The target is a bacterial HTH hxlR-type domain-containing protein: MQPVKKQGDDSVRSGCPVSLGLDIFGDRWTLLIVRDLMFGGKRHFREMLASEEHISSNILADRLKLLLAQDIVSAAPDPAHAQKVIYRLTEKGVALYPVLMAISEWSYQYRPVEERYLAGHLAGGAADEAEAIADLRRTHLA

The starting antibody Fv, numbered sequentially along each chain, is: VH: EVQLVESGGGLVQPGGSLRLSCAASEFTLDLYNMSWVRQAPGKGLEWVSVIHYRGFISYADSVKGRFTISRDSSKNTLYLQMNSLRAEDTAVYYCARSSLFGSFGYWGQGTLVTVSS VL: DIQMTQPPSPLFASVGDRVTITCRASQSVGISLAWYQQKPGKAPKLLIYKAKDLYSGVPSRFSGSGSETEFTLTISSLQPDDFATYYCQQGYFLPLTFGQGTKVEIK

A model of the two together, with the target as the first chain:
Amino acid sequence: MQPVKKQGDDSVRSGCPVSLGLDIFGDRWTLLIVRDLMFGGKRHFREMLASEEHISSNILADRLKLLLAQDIVSAAPDPAHAQKVIYRLTEKGVALYPVLMAISEWSYQYRPVEERYLAGHLAGGAADEAEAIADLRRTHLA
Amino acid sequence: EVQLVESGGGLVQPGGSLRLSCAASEFTLDLYNMSWVRQAPGKGLEWVSVIHYRGFISYADSVKGRFTISRDSSKNTLYLQMNSLRAEDTAVYYCARSSLFGSFGYWGQGTLVTVSS
Amino acid sequence: DIQMTQPPSPLFASVGDRVTITCRASQSVGISLAWYQQKPGKAPKLLIYKAKDLYSGVPSRFSGSGSETEFTLTISSLQPDDFATYYCQQGYFLPLTFGQGTKVEIK
């Protein structure tokens, strides 16, 4: 059996695009952190800890470290709070918007999505994607 | 320009029925979440129902079981079938198209429904 | 359901005043908060979405701030066209809910 290349040291399991994506966000937490930054208006560690899915601080710290290393998220000191960090999406992070929407669309068809979630950040149809991405760019990359 | 034009309002007795229509132009209605929002005379706004672009439907508790939202893609038209009408259903009914973050960027001018003996 | 609370009507103001209208949600709505202006006999008009983003065609004297449960609409210098009723609305969960409205009237 040949060794699979390690992620992050030019090692990957395979060059398959699905596999390459899953090496980063193939767990149950990473895309939820992206969701919280993207739609939840969250910017600080403690805000992301308050997610409805109850992420632990250890998992959140680990996944943010990965997202920083992959240039999906950026971090800067909070000028208003000397001990806090502001997290934002990068260009690469904003590009995950269609991925989250595709997961949501699949879940609407095949999973027991609660009725109340039909509101919110899922508003608009396919025609609204460009506006949503433009809004995310204004919010995160300015 | 995007336009939404409601019709079908009128005077009806308690227990009666009406069907409201909302003709959409300059966009494909089926690609958007569409809602009905109502406003009783001199009162605030109340969300009534939504049809999600994937076809999922939800209603406010006050109308559930009595009102039915639907759409006809061949006519680019949204409908609200209102049955078992009550005095508290008296309102101007607006058709609205969803925008980002659950907001409503486009509204019709509304159609008045009066439920009175 | 998420209840949205605004100050009682009316709010009296003069042309040129800085006007602020608050909106409180009974639970967090994140940034999924919109503001509408409505004049008698007219449909509501979207002013602000995403708590602070100005909707297309809305004058820059309008601004929004806040997140989670506390939100503010500000009119930096009230114009004659701004005497109207203002509603906040959460877009976070169904049922979508509006504040009861705050009517801005001439002092």

All structures and outcomes here are computed predictions, not measurements.

True or false: the mutant with heavy-chain Leu100Pro and light-chain Ile31Arg/Leu94Val is predicted to outperform the starting design? False, it falls far behind. In CDR-H3, Pro100 trades the target's Asp135 for Asp128. In CDR-L3, the shorter Val94 no longer reaches the target's Leu118. Arg31 in CDR-L1 gains hydrogen bonds but sits beside the target's Arg43, where repulsion may offset them. The starting design remains the current lead.

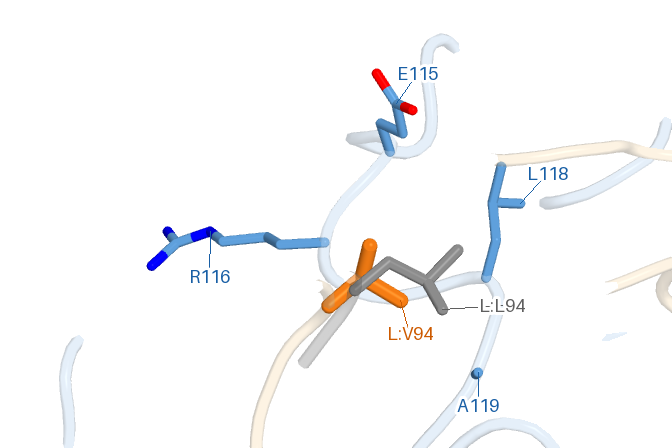
Light-chain Leu94Val near the target's Glu115, Arg116, Leu118 and Ala119, with the old side chain gray, the new one orange and target residues blue. Each close-up shows one of several predicted models, with close polar atoms joined by dashes; the text counts only contacts that most of the models share.

Does heavy-chain Phe56Leu/Ser99Gly with light-chain Leu94Ile reduce predicted affinity? No, it seems steady. Leu56 in CDR-H2 covers the target's Tyr108 and Leu118 as phenylalanine does, and Ser99 has little contact to lose. Ile94 exchanges the target's Leu118 for Glu115 while keeping its backbone bond to Arg116. These swaps largely preserve the chemistry, and none is kept.

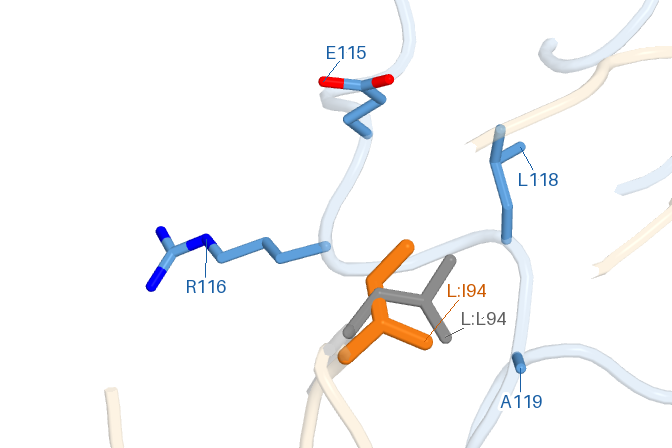
Light-chain Leu94Ile with the target's Glu115, Arg116, Leu118 and Ala119.

Is heavy-chain His52Gln/Ser58Gly with light-chain Tyr92Gln predicted to be better, worse or tied? Worse, so it is dropped. In CDR-H2, Gln52 replaces a ring's contact with the target's Tyr108 and Leu118 by a hydrogen bond to the Leu118 backbone, and Gly58 gives up a bond to the target's Glu115. Gln92 gains a backbone bond to the target's Gly120. Which swap costs most is unclear.

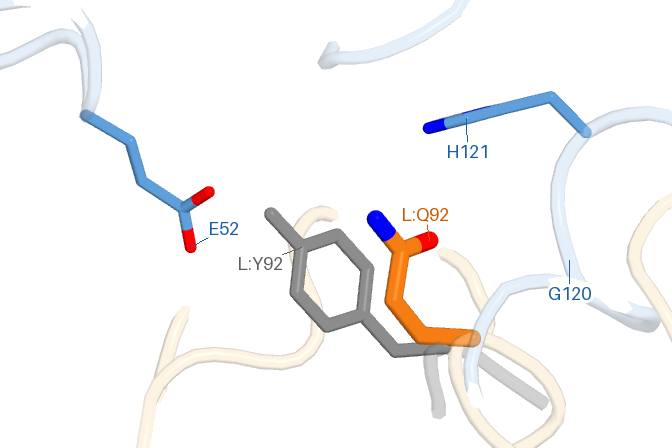
Light-chain Tyr92Gln with the target's Glu52, Gly120 and His121.

Does heavy-chain Leu31Asn/Phe56Leu/Leu100Asp compromise modelled binding? Yes, and the current lead stays. Leu100 lies against the target's Glu131, Ala132 and Asp135, whereas aspartate loses that fit and brings a negative charge close to Asp135, a likely penalty. Asn31 in CDR-H1 also loses a backbone bond to the target's Gly125. Leu56 keeps the old contacts.

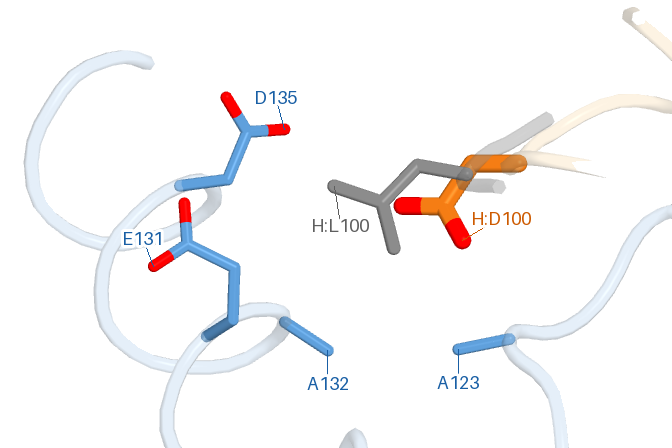
Heavy-chain Leu100Asp with the target's Ala123, Glu131, Ala132 and Asp135.

True or false: heavy-chain Asn33His/Phe56Arg with light-chain Ser32Tyr should outperform the current lead? True, by prediction, and all three swaps carry forward. Where Asn33 only grazes the target, histidine nestles against its His121, Gly124 and Gly125 and bonds backbone to backbone with Gly124. Arg56 retains the target's Tyr108 and Leu118 and adds a bond to the Tyr108 backbone. Tyr32 reaches the target's Phe39 and Gly120, bonding to both backbones, where serine has no stable contact. Glycines leave the backbone exposed, which plausibly suits these polar rings.

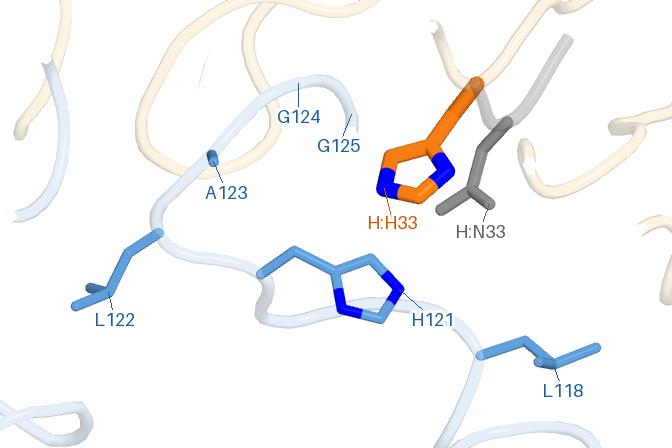
Heavy-chain Asn33His with the target's Leu118 and His121 through Gly125.

Does heavy-chain Arg56Gln/Leu100Arg with light-chain Gly91Leu reduce predicted affinity? Yes, sharply, so it is set aside. Gln56 all but lets go of the target's Tyr108 and Leu118. Arg100 touches the target's Glu131 without forming a salt bridge and loses Ala132. Leu91 in CDR-L3 forfeits glycine's backbone bond to the target's Gly120, perhaps because a side chain crowds that approach.

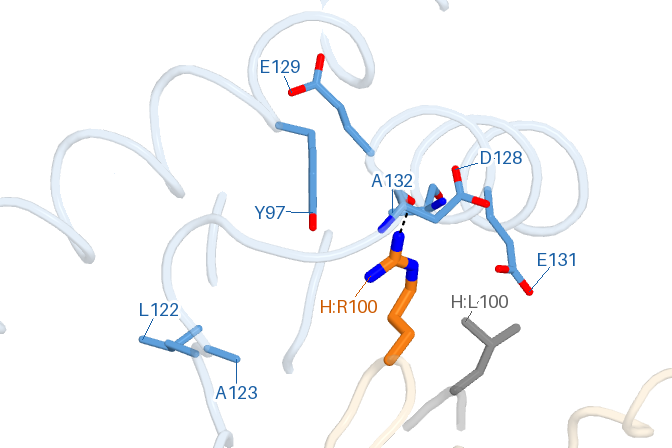
Heavy-chain Leu100Arg with the target's Asp128, Glu131, Ala132 and nearby residues.

Would heavy-chain Leu100Trp with light-chain Phe93Asp/Leu94Tyr be predicted better, worse or tied? Far worse, and it is discarded. In the current lead, Leu100 meets the target's Glu131 and Ala132, while Phe93 and Leu94 cover its Glu115 to Ala119 stretch. The mutant cannot be placed reliably on the target, so its contacts offer no explanation.

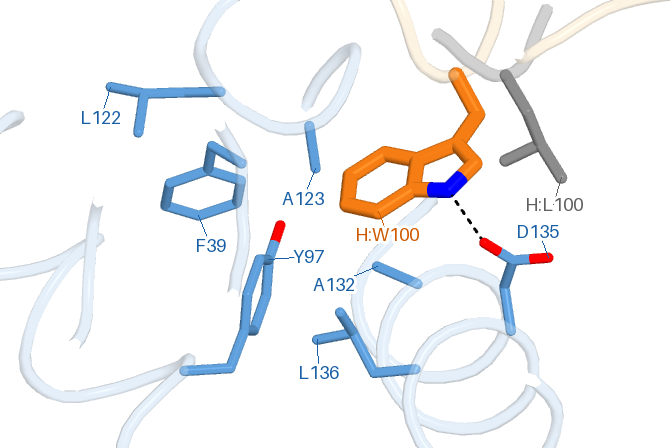
Heavy-chain Leu100Trp with the target's Phe39, Ala132, Asp135 and nearby residues.

Does heavy-chain Tyr32Gly/Arg54Asp with light-chain Asp53Leu compromise predicted binding? Yes, severely, and the current lead stands. Gly32 has no ring to rest on the target's Ala127 and Asp128, and Asp54 loses arginine's salt bridge to the target's Glu105. Leu53 removes a negative charge near the target's Asp135, but any relief appears outweighed. The antibody also shifts position.

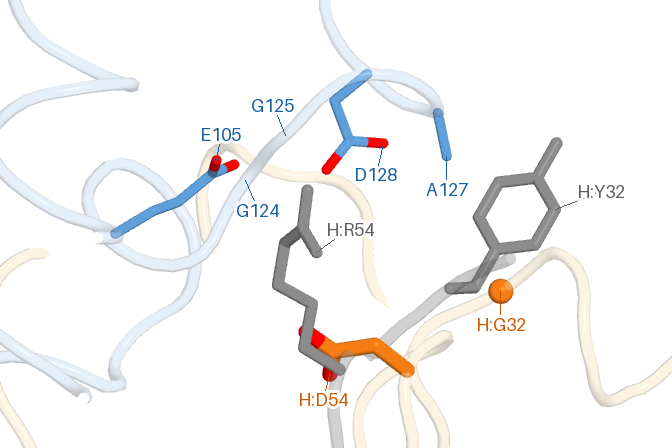
Heavy-chain Tyr32Gly/Arg54Asp with the target's Glu105, Gly124, Gly125, Ala127 and Asp128.

True or false: heavy-chain Ser58Gly with light-chain Gly30Glu/Tyr92Lys is expected to beat the current lead? True, and this mutant takes over. Glu30 in CDR-L1 reaches the target's Gly40 and Lys42, whose positive charge plausibly suits it, where glycine only skims Gly40. Lys92 keeps the backbone bond to the target's Gly120. Gly58 again loses the bond to the target's Glu115, which therefore looks dispensable.

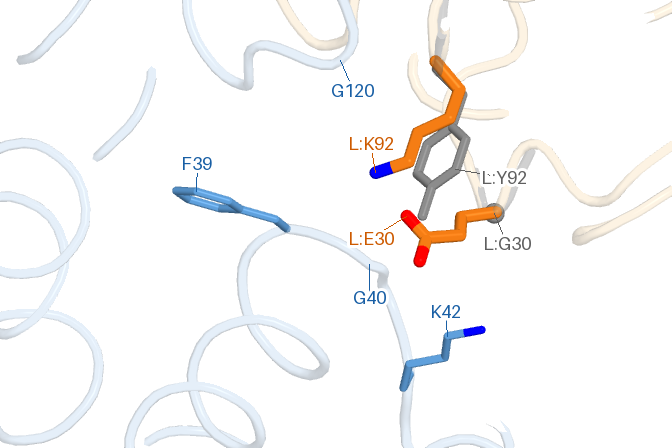
Light-chain Gly30Glu/Tyr92Lys with the target's Phe39, Gly40, Lys42 and Gly120.

Does heavy-chain His52Ser/Phe101Tyr/Gly102Ser reduce predicted affinity? No, it seems to increase, making this the current lead. In CDR-H3, Tyr101 keeps phenylalanine's backbone bonds to the target's His121 and Leu122, and its hydroxyl allows a new bond to Asp135. Ser102 bonds to the backbone of the target's Gly120 and His121, which glycine scarcely engages. Together they may outweigh Ser52 losing contact with His121.

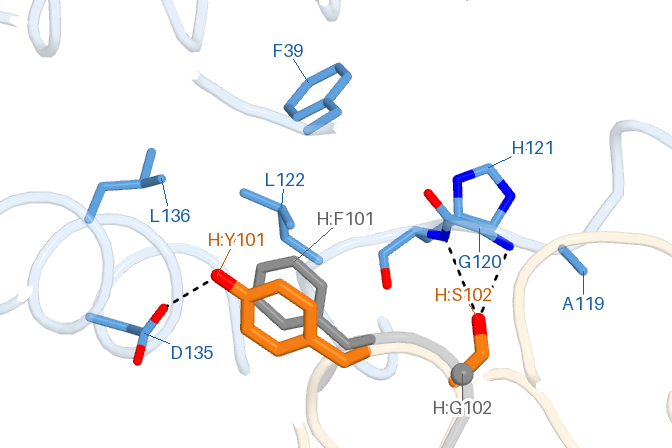
Heavy-chain Phe101Tyr/Gly102Ser with the target's Gly120, His121, Leu122, Asp135 and nearby residues.

Better, worse or tied: what is predicted for heavy-chain Arg54Tyr/Ser99Lys/Ser102Lys? Much worse, so nothing is kept. Lys99 gains a salt bridge to the target's Glu131, but Tyr54 cannot form one with Glu105, and the binder's Arg56 loses its own bridge there too. Lys102 still bonds to the target's Gly120 but not His121, suggesting a long side chain fits this loop poorly.

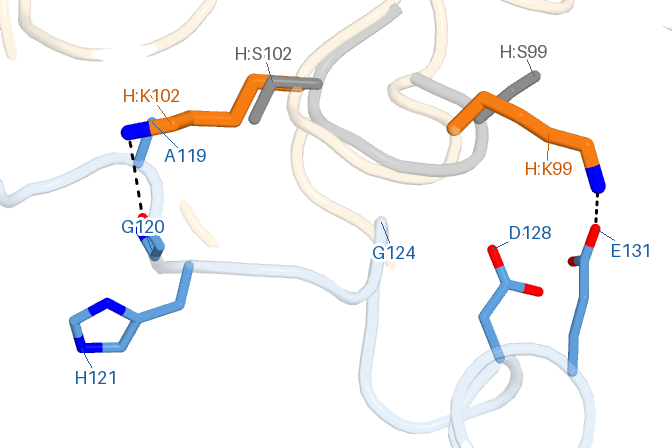
Heavy-chain Ser99Lys/Ser102Lys with the target's Gly120, His121, Glu131 and nearby residues.

Does heavy-chain His33Asn/Tyr101Phe/Ser102Asn compromise modelled binding? Yes, and the current lead is retained. Asn33 surrenders most of histidine's hold on the target's His121, Gly124 and Gly125. Phe101 loses the bonds to the target's His121, Leu122 and Asp135, and Asn102 bonds to Ala119 instead of Gly120 and His121. The grip on the loop seems to loosen as a whole.

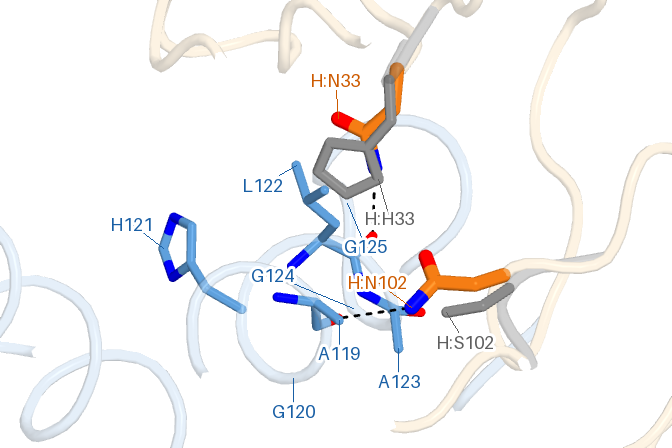
Heavy-chain His33Asn/Ser102Asn with the target's Ala119 through Gly125.

True or false: heavy-chain Leu31Tyr/Tyr53Ile with light-chain Leu94Trp is predicted to outperform the current lead? False, it underperforms and is left behind. Tyr31 still touches the target's Ala127 but loses backbone bonds to it and Ala126. Ile53 keeps the target's Gly125 but not Ala126. The bulkier Trp94 retains its backbone bond to the target's Arg116 yet no longer lies against that residue, so extra size brings no evident gain.

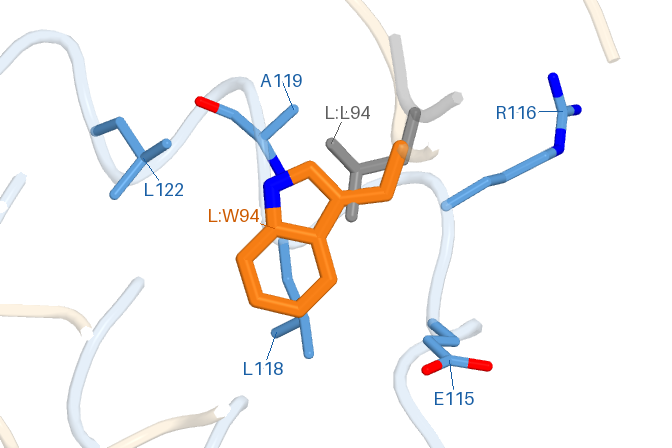
Light-chain Leu94Trp with the target's Glu115, Arg116, Leu118, Ala119 and Leu122.

Does heavy-chain Arg54Glu/Gly58Phe with light-chain Phe93Glu reduce predicted affinity? Yes, it seems to decrease, leaving the current lead in place. Glu54 turns a salt bridge with the target's Glu105 into a pairing of like charges. Glu93 bridges to the target's Arg116, but loses Tyr117 and approaches Glu52. Phe58's added contact with the target's Glu115 and Leu118 apparently does not compensate.

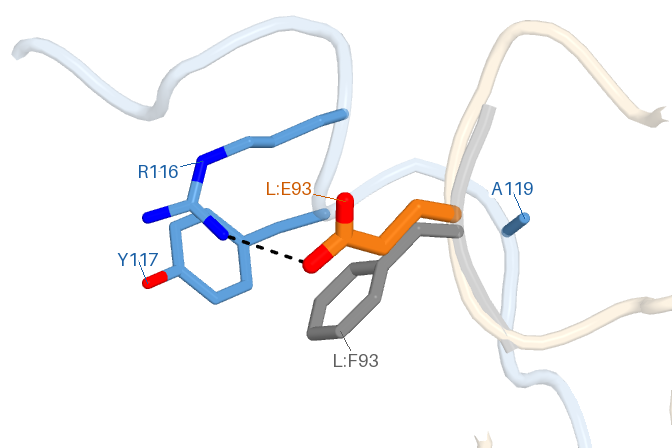
Light-chain Phe93Glu with the target's Arg116, Tyr117 and Ala119.

Is heavy-chain Tyr101Leu/Ser102Arg with light-chain Gly91Ser predicted to be better, worse or tied? Far worse, and it is not adopted. Leu101 loses the bonds to the target's His121, Leu122 and Asp135. Arg102 leans on the target's Gly120 without serine's hydrogen bonds, and Ser91 loses the backbone bond to Gly120. All three swaps detach from the same loop, which probably explains the drop.

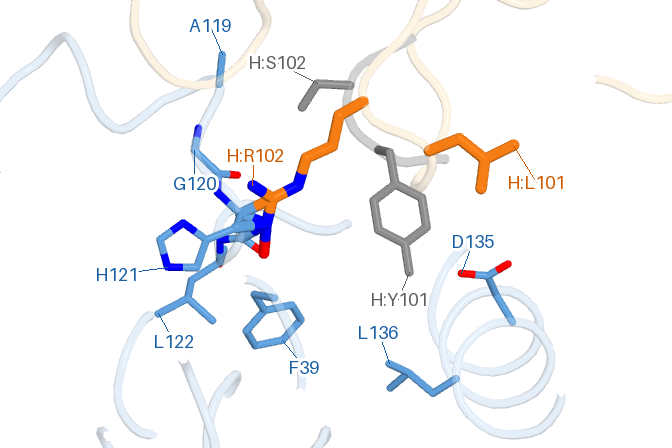
Heavy-chain Tyr101Leu/Ser102Arg with the target's Gly120, His121, Leu122, Asp135 and nearby residues.

Which design comes out best? The one carrying heavy-chain Asn33His/His52Ser/Phe56Arg/Ser58Gly/Phe101Tyr/Gly102Ser and light-chain Gly30Glu/Ser32Tyr/Tyr92Lys, predicted to bind far better than the start through a confidently modelled interface: VH: EVQLVESGGGLVQPGGSLRLSCAASEFTLDLYHMSWVRQAPGKGLEWVSVISYRGRIGYADSVKGRFTISRDSSKNTLYLQMNSLRAEDTAVYYCARSSLYSSFGYWGQGTLVTVSS VL: DIQMTQPPSPLFASVGDRVTITCRASQSVEIYLAWYQQKPGKAPKLLIYKAKDLYSGVPSRFSGSGSETEFTLTISSLQPDDFATYYCQQGKFLPLTFGQGTKVEIK

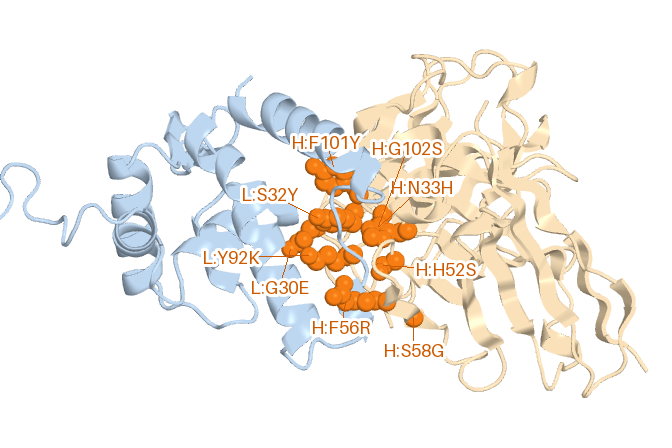
The final complex, with the target pale blue, the binder pale orange and side chains that differ from the start as orange spheres.

What does this target want from a binder? Swaps come in groups, so single-position preferences are inferences. The predictions chiefly favor hydrogen bonds to the backbone of the target's Gly120 to Gly125 loop. These come from polar rings at heavy-chain His33 and Tyr101 and light-chain Tyr32, and small residues at heavy-chain Ser102 and light-chain Gly91.

Around that loop, they favor complementary charges: heavy-chain Arg54 and Arg56 at the target's Glu105, light-chain Glu30 at its Lys42, and light-chain Lys50 at its Asp135. Aromatic or medium-sized hydrophobic side chains complete the interface, with light-chain Phe93 and Leu94 around the target's Arg116, heavy-chain Leu31, Tyr32 and Tyr53 along its Gly125 to Asp128, and heavy-chain Leu100 on its Glu131 and Ala132.

The predictions argue against acids at heavy-chain 54 or 100, proline or bulk at heavy-chain 100, enlarging heavy-chain Ser102 or light-chain Gly91, and trading bonds to the loop for a salt bridge elsewhere.